Interviewer: A helix phenylalanine stands out at this site on 2,3-bisphosphoglycerate-dependent phosphoglycerate mutase from Streptococcus thermophilus.

The target is: MVKLVFARHGESEWNKANLFTGWADVDLSEKGTQQAIDAGKLIKEAGIEFDKAYTSVLKRAIKTTNLALEASDQLWVPVEKSWRLNERHYGGLTGKNKAEAAEQFGDEQVHIWRRSYDVLPPKMDRDDEYSAHKDRRYASLDDSVIPDAENLKVTLERALPFWEDKIAPALKDGKNVFVGAHGNSIRALVKHIKKLSDDEIMDVEIPNFPPLVFEFDEKLNVVSEYYLGK

The starting nanobody, numbered sequentially rather than by antibody convention, is: EVQLVESGGGLVQPGGSLTLSCAASGSITSFDLMAWYRQAPGKKRELVAGIYSGGTPYYMDSVKGRFTISRDNAKNSVYLQMNSLRAEDTAVYYCAALVALSRKLPIYWGQGTLVTVSS

The two are predicted to dock like this:
């Protein structure tokens, strides 16, 4: 039996300010830093020992991963970063206040943009200050791979190769795995793991705290699912 | 400036059909999203359906299977085919267009067209 632990990054400065974030490389708030530390404390209390960790290339997830591993006395565990675990790209909504968007477009439109499986937000201008097209961290990627906007479907499609090539093989090899990532990127992987329908995933929320645990048998059947410190 | 003109509203019996049209005037080919909203008496304006420039539609649950949104980019027009109409569909229907590629995400509204579903 092996464990997979998901931790959504702690509260970011833009979560605190109620802004759509996506691929904007925003730092953790003071509360978010503490949430990451507390996640590591829960991991230590549960006696969970990791063989491998994965995270995105966005600082809030990277910092959450490092803080949780440090607080659980496992900072030495190998960590691999991948753009495939980045948050869902919010396109032109990036940096917009969620309450102001609801006032402008209506609650239902904002809900659809935030939660639906297959509805895209408005596209981001490639010359936007938050555009990933000129960011050196993505320079090795084909320009057509770098999004101008994503829905959850596209997020899953770009995350799934990393699940298949890295995370699932590690679990099949008997390794315990930590994944420090984002609300929608974790939702996408959870949809895959639990075989949830497009409608079922709309109701799934991934909190900044506490971490989510899956236990698998040697055939990668889900044996249990629970939050730490319940 | 974008101007939106709705047409096709009217009186129809329950179970009937109507097609609403919205024509955009102006030179904007960057309508990333066009949508229909409606406002019943005494209620807030609510989303009905939307359609992206690539043709991908989405619908509120209350109208799924009964309404179809479509788009003709060459004519800068969007259409709402309303079938199996019910009394609760009675509202003023507004066309809306969102101009993407701007951080302000400006949204433009038509004047509205009245749909009345009554026996």
């Amino acid at each position: 039996m092996v464990k997979l632990v998901f931790a959504r990054h702690g509260e970011s400065e833009w979560n605190k300010a109620n802004l759509f974030t996506g691929w904007a490389d925003v730092d953790l708030s003071e509360k978010g830093t503490q949430q990451a530390i507390d996640a590591g404390k829960l991991i230590k209390e549960a006696g969970i020992e990791f063989d491998k960790a994965y995270t995105s290339v966005l600082k809030r997830a990277i910092k959450t991963t490092n803080l949780a591993l440090e607080a659980s006395d496992q900072l030495w565990v190998p960590v691999e970063k991948s753009w495939r675990l980045n948050e869902r790209h919010y396109g032109g909504l990036t940096g917009k206040n969620k309450a102001e968007a609801a006032e402008q477009f209506g609650d239902e439109q904002v809900h659809i943009w935030r939660r639906s499986y297959d509805v895209l937000p408005p596209k981001m201008d490639r010359d936007d200050e938050y555009s990933a097209h000129k960011d050196r961290r993505y320079a090795s990627l084909d320009d057509s791979v770098i999004p101008d906007a994503e829905n959850l479907k596209v997020t899953l499609e770009r995350a799934l190769p990393f699940w298949e090539d890295k995370i699932a093989p590690a679990l099949k090899d008997g390794k315990n795995v930590f994944v420090g990532a984002h609300g929608n990127s974790i939702r996408a992987l959870v949809k895959h793991i639990k075989k949830l329908s497009d409608d079922e995933i709309m109701d799934v929320e991934i909190p900044n705290f506490p971490p989510l645990v899956f236990e698998f048998d040697e055939k990668l059947n889900v044996v249990s699912e629970y939050y730490l410190g319940k | 400036e974008v101007q939106l003109v709705e047409s096709g509203g009217g009186l129809v019996q329950p179970g009937g059909s109507l097609t609403l049209s919205c024509a955009a005037s102006g030179s904007i080919t960057s309508f990333d999203l066009m949508a229909w909203y409606r406002q019943a008496p005494g209620k807030k304006r609510e989303l009905v359906a939307g359609i992206y420039s690539g043709g991908t539609p989405y619908y509120m649950d209350s109208v799924k299977g009964r309404f179809t949104i479509s788009r003709d980019n060459a004519k800068n027009s969007v259409y709402l085919q309303m079938n199996s109409l019910r009394a609760e569909d009675t509202a003023v229907y507004y066309c809306a267009a969102l101009v993407a590629l701007s951080r302000k995400l400006p949204i433009y509204w038509g004047q509205g067209t009245l749909v009345t579903v009554s026996s």

How do they meet?

Designer: The binder's CDR3 loop gathers Leu98, Leu105 and Ile107 around that residue, target Phe105, while CDR2 lies against target Val119 and Leu120. All structures and binding effects here are a prediction model's plausible guesses, not measurements.

Interviewer: What does Leu33Ile + Leu98Ile + Ser102Arg + Arg103Gly do?

Designer: It comes out ahead in the prediction and becomes the parent sequence. Ile33 in CDR1 settles against target Trp113 and Pro122, and Ile98 also reaches Trp113. Gly103 gives up a salt bridge to target Asp128, but the backbones of binder residues 102 and 103 now hydrogen-bond to target Asp125 and Lys96. Better hydrophobic packing may contribute, though no edit is isolated.

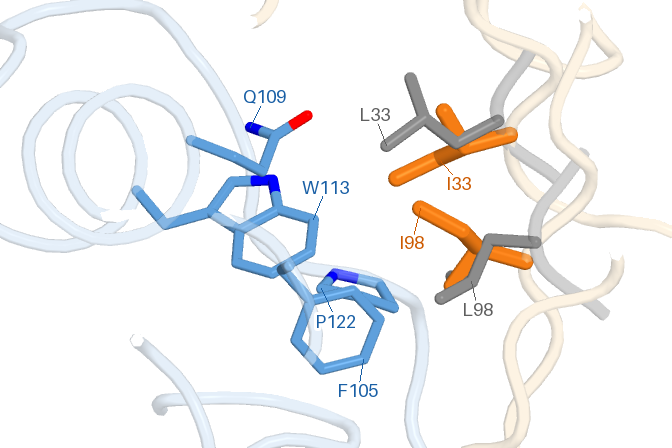
Leu98Ile and Leu33Ile, old side chains gray and new orange, with target Phe105, Gln109, Trp113 and Pro122 in blue. In every panel, a dashed line is a polar contact in that particular model; a bond that most other predictions lack is treated as absent in the text.

Interviewer: And Tyr58Met + Ile98Phe + Arg102Asn + Leu105His?

Designer: Predicted binding is greatly reduced, so the parent stays. The binder cannot be placed reliably, leaving its new contacts unknown. Ile98 and Leu105 both touch target Phe105 in the parent, where bulkier or more polar replacements may fit poorly.

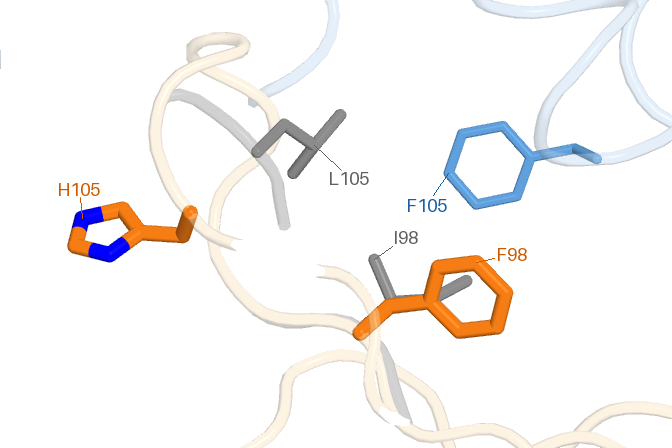
Leu105His and Ile98Phe near target Phe105, with the old binder laid onto the new pose.

Interviewer: What about Ser53Asp + Pro106Leu?

Designer: The pair is predicted to stabilize the complex and is carried forward. In CDR2, Asp53 forms a salt bridge with target Lys123, where serine has no lasting contact. Binder residue 106 only grazes target Gln104 either way, so the charge pairing is the likelier cause.

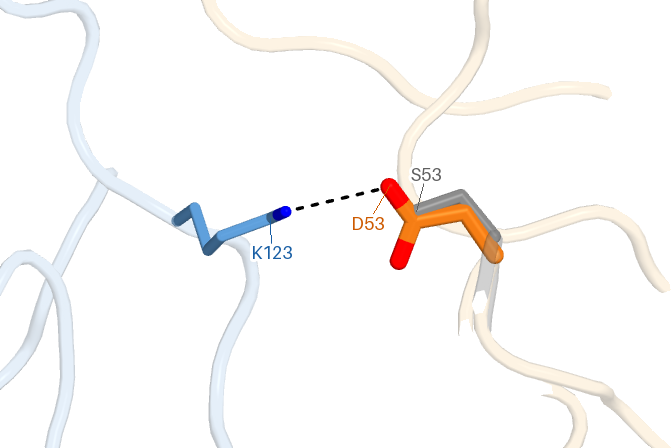
Ser53Asp beside target Lys123.

Interviewer: How does Tyr52Thr fare?

Designer: Predicted binding is improved, making this the parent sequence. The CDR2 tyrosine hydrogen-bonds to target Trp113 and the Leu120 backbone and rests on Val119 and Leu120, which threonine merely brushes. Binder Thr56 gains contact with target Asp118, but the contacts don't readily explain the improvement.

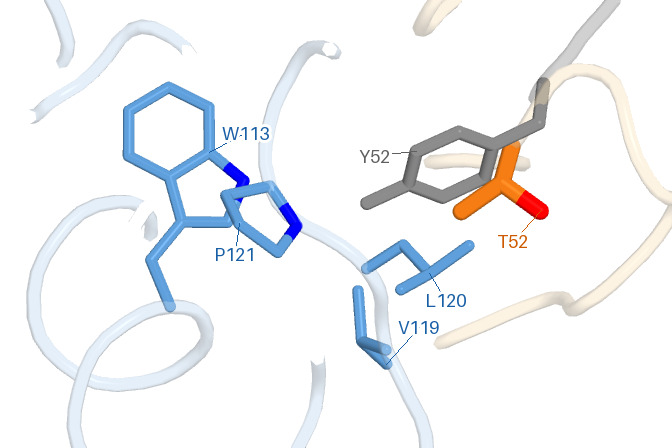
Tyr52Thr with target Trp113, Val119, Leu120 and Pro121.

Interviewer: And Lys104Trp + Leu105Tyr, in CDR3?

Designer: That design is expected to be a much weaker binder and is dropped. No dependable pose emerges. In the parent, Lys104 hardly meets the target, while Leu105 nestles among target Leu93, Phe105 and Pro122. Tyrosine may be too large there, though tryptophan could share the blame.

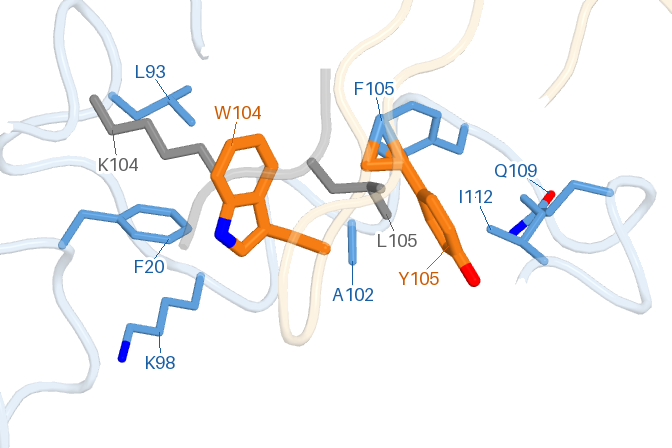
Leu105Tyr and Lys104Trp, the old binder overlaid on the new pose, with target residues including Leu93, Phe105 and Gln109.

Interviewer: What happens with Thr29Ser + Asp53Ser + Val99Ala + Leu101Val?

Designer: It comes out slightly behind in the prediction. Ser53 loses the salt bridge to target Lys123, a plausible cause, since the other edited positions touch the target lightly at most.

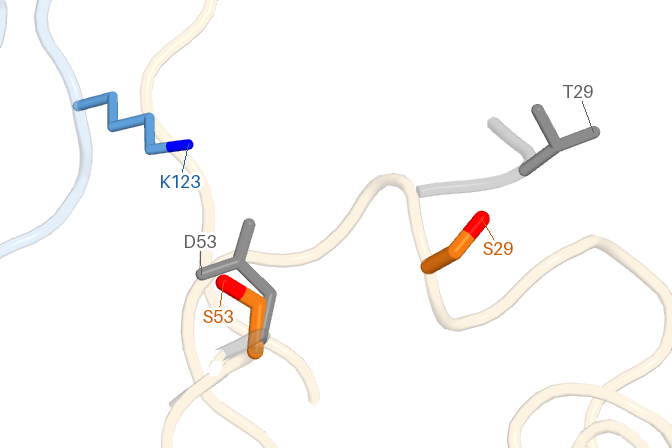
Asp53Ser and Thr29Ser, shown with target Lys123.

Interviewer: And Val99Ala + Lys104Arg?

Designer: Predicted binding is essentially unchanged, and the parent stays. Binder residue 99 has no steady contact in either form, and arginine, like lysine, just skims target Lys96.

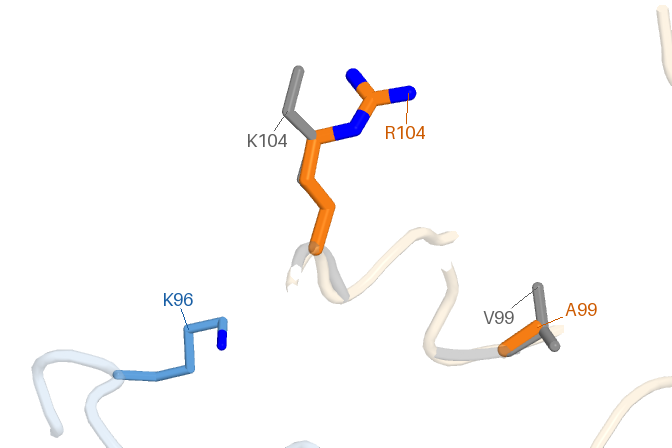
Lys104Arg and Val99Ala, shown with target Lys96.

Interviewer: What about Arg102Asn alone?

Designer: It comes out about level in the prediction. The hydrogen bond to target Asp125 uses the binder's backbone and survives the swap. This suggests the earlier large loss involving Arg102Asn owes more to its companion edits.

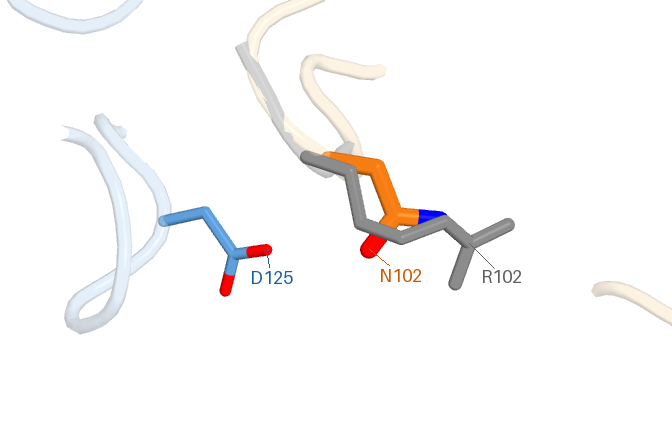
Arg102Asn beside target Asp125.

Interviewer: How does Thr56Arg compare?

Designer: It is expected to bind about as well as the parent. Threonine already touches target Asp118, and arginine adds a salt bridge there plus packing against Val119. Why these bring no gain is unclear.

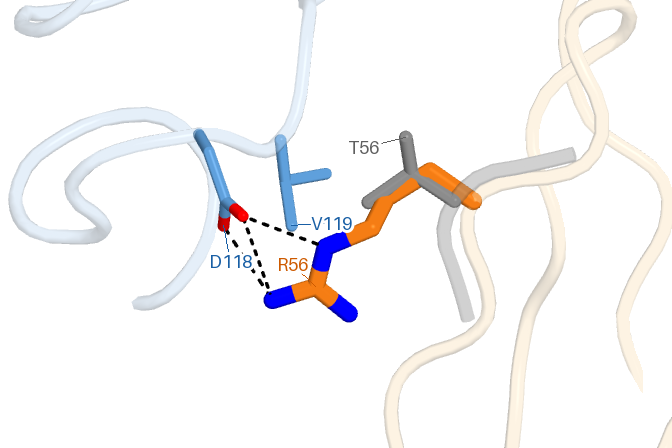
Thr56Arg with target Asp118 and Val119.

Interviewer: And Thr56His + Arg102Tyr?

Designer: Again, predicted binding hardly moves. His56 hydrogen-bonds to target Asp118 and leans on Val119, while Tyr102 keeps the backbone bond to target Asp125. Both positions seem tolerant, and neither edit is kept.

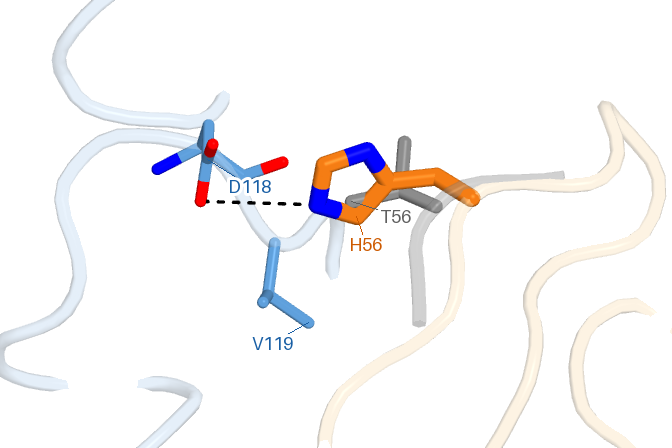
Thr56His with target Asp118 and Val119.

Interviewer: What does Asp32Trp + Thr56Ser + Ala100Thr + Gly103Asn do?

Designer: It is predicted to destabilize the complex. In CDR1, Asp32 holds target Lys123 through a salt bridge and a hydrogen bond to its backbone, whereas tryptophan retains only packing. Binder Asp53 loses its bridge too, and CDR3's backbone bonds to target Lys96 and Asp125 disappear. These polar losses probably matter, but no single edit can be blamed.

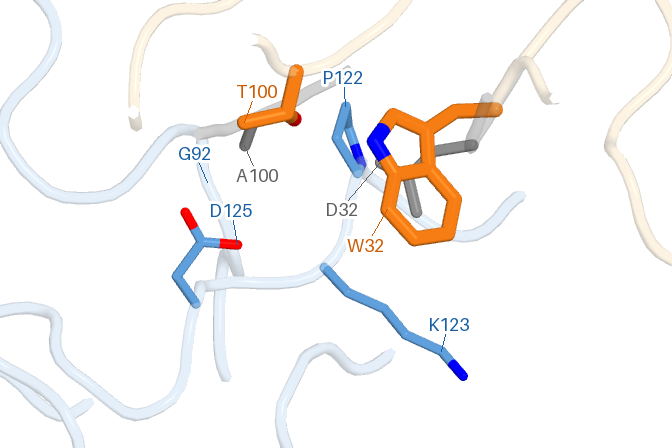
Asp32Trp and Ala100Thr with target Gly92, Pro122, Lys123 and Asp125.

Interviewer: And Arg102Ile?

Designer: The prediction puts it roughly even with the parent. Isoleucine trades the backbone bond for packing against target Asp125 and Asp127, and binder Gly103 switches its backbone bond from target Lys96 to Asp128. This stretch of CDR3 appears adaptable.

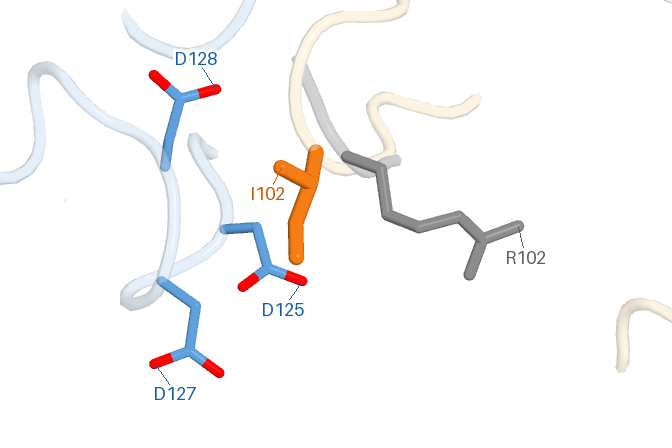
Arg102Ile with target Asp125, Asp127 and Asp128.

Interviewer: What about Asp32Glu + Ile33Tyr + Thr52Val + Tyr58Leu?

Designer: It comes out far behind in the prediction. Leu58 still touches target Ile112 and Val119 but lacks the hydroxyl that bonds to Gln109. Tyr33 bonds to that glutamine instead and leaves target Pro122. Neither Glu32 nor Asp53 forms a salt bridge with target Lys123. Any of these shifts could contribute.

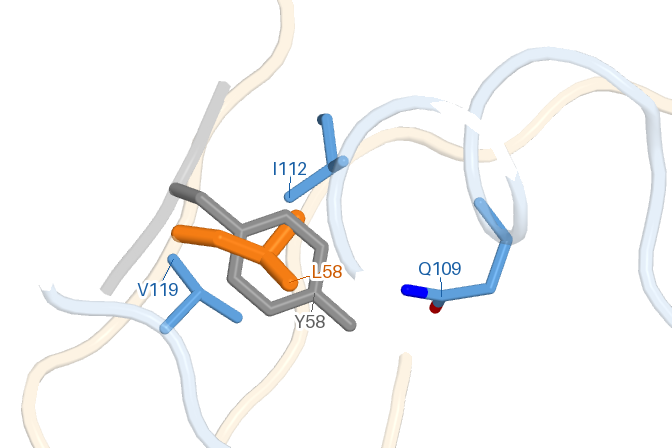
Tyr58Leu with target Gln109, Ile112 and Val119.

Interviewer: And Thr29Ser + Gly54Asp + Val99Gly + Ala100Asn?

Designer: Predicted binding is about the same, so the parent stays. Asn100 gains a hydrogen bond to the target Lys123 backbone, perhaps offset by lost packing at binder Asp32 and Ile33. The other edited residues make little or no contact.

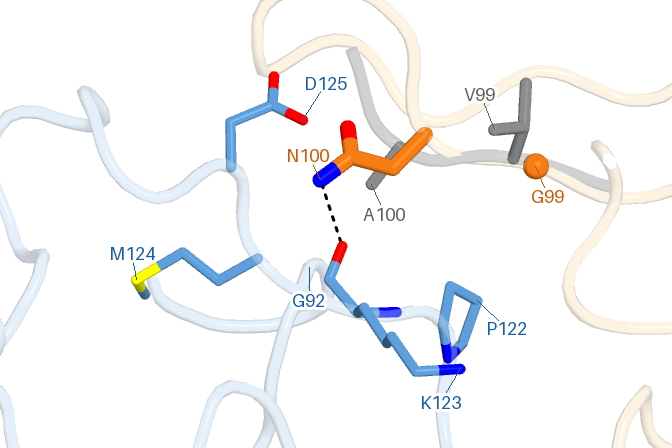
Ala100Asn and Val99Gly with target Gly92, Pro122, Lys123, Met124 and Asp125.

Interviewer: Which design ranks highest overall?

Designer: The one carrying Leu33Ile + Tyr52Thr + Ser53Asp + Leu98Ile + Ser102Arg + Arg103Gly + Pro106Leu. It is expected to be a far stronger binder than the start, with a confidently modelled interface.

Its sequence is: EVQLVESGGGLVQPGGSLTLSCAASGSITSFDIMAWYRQAPGKKRELVAGITDGGTPYYMDSVKGRFTISRDNAKNSVYLQMNSLRAEDTAVYYCAAIVALRGKLLIYWGQGTLVTVSS

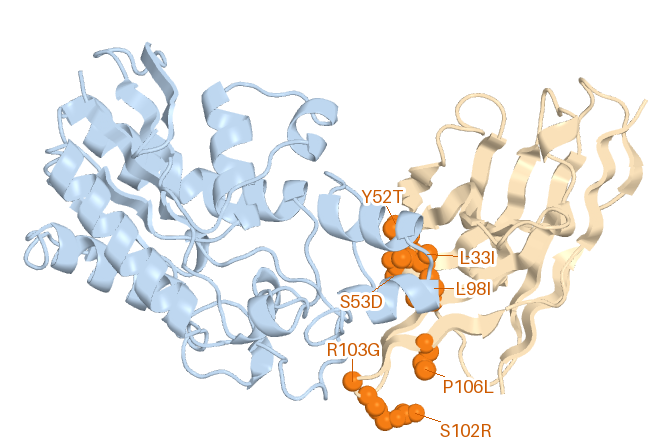
The whole complex, target pale blue and binder pale orange, with side chains that differ from the start as orange spheres.

Interviewer: What does this target want from a binder?

Designer: The predictions favor aliphatic side chains at binder positions 33, 98, 105 and 107, covering the patch formed by target Phe105, Trp113 and Pro122. They favor aspartates at 32 and 53 around target Lys123, and threonine over tyrosine at 52. The leading designs keep Tyr58 against target Gln109, Ile112 and Val119, with framework Tyr37, Leu47 and Met60 nearby on the target's helices.

Binder positions 56 and 102 accept varied side chains, and extra contacts there bring no predicted gain. The things to avoid are losing the salt bridges to target Lys123, replacing binder Tyr58, and putting aromatic rings at binder 32, 33, 98 or 105, although each warning rests on designs with several edits at once.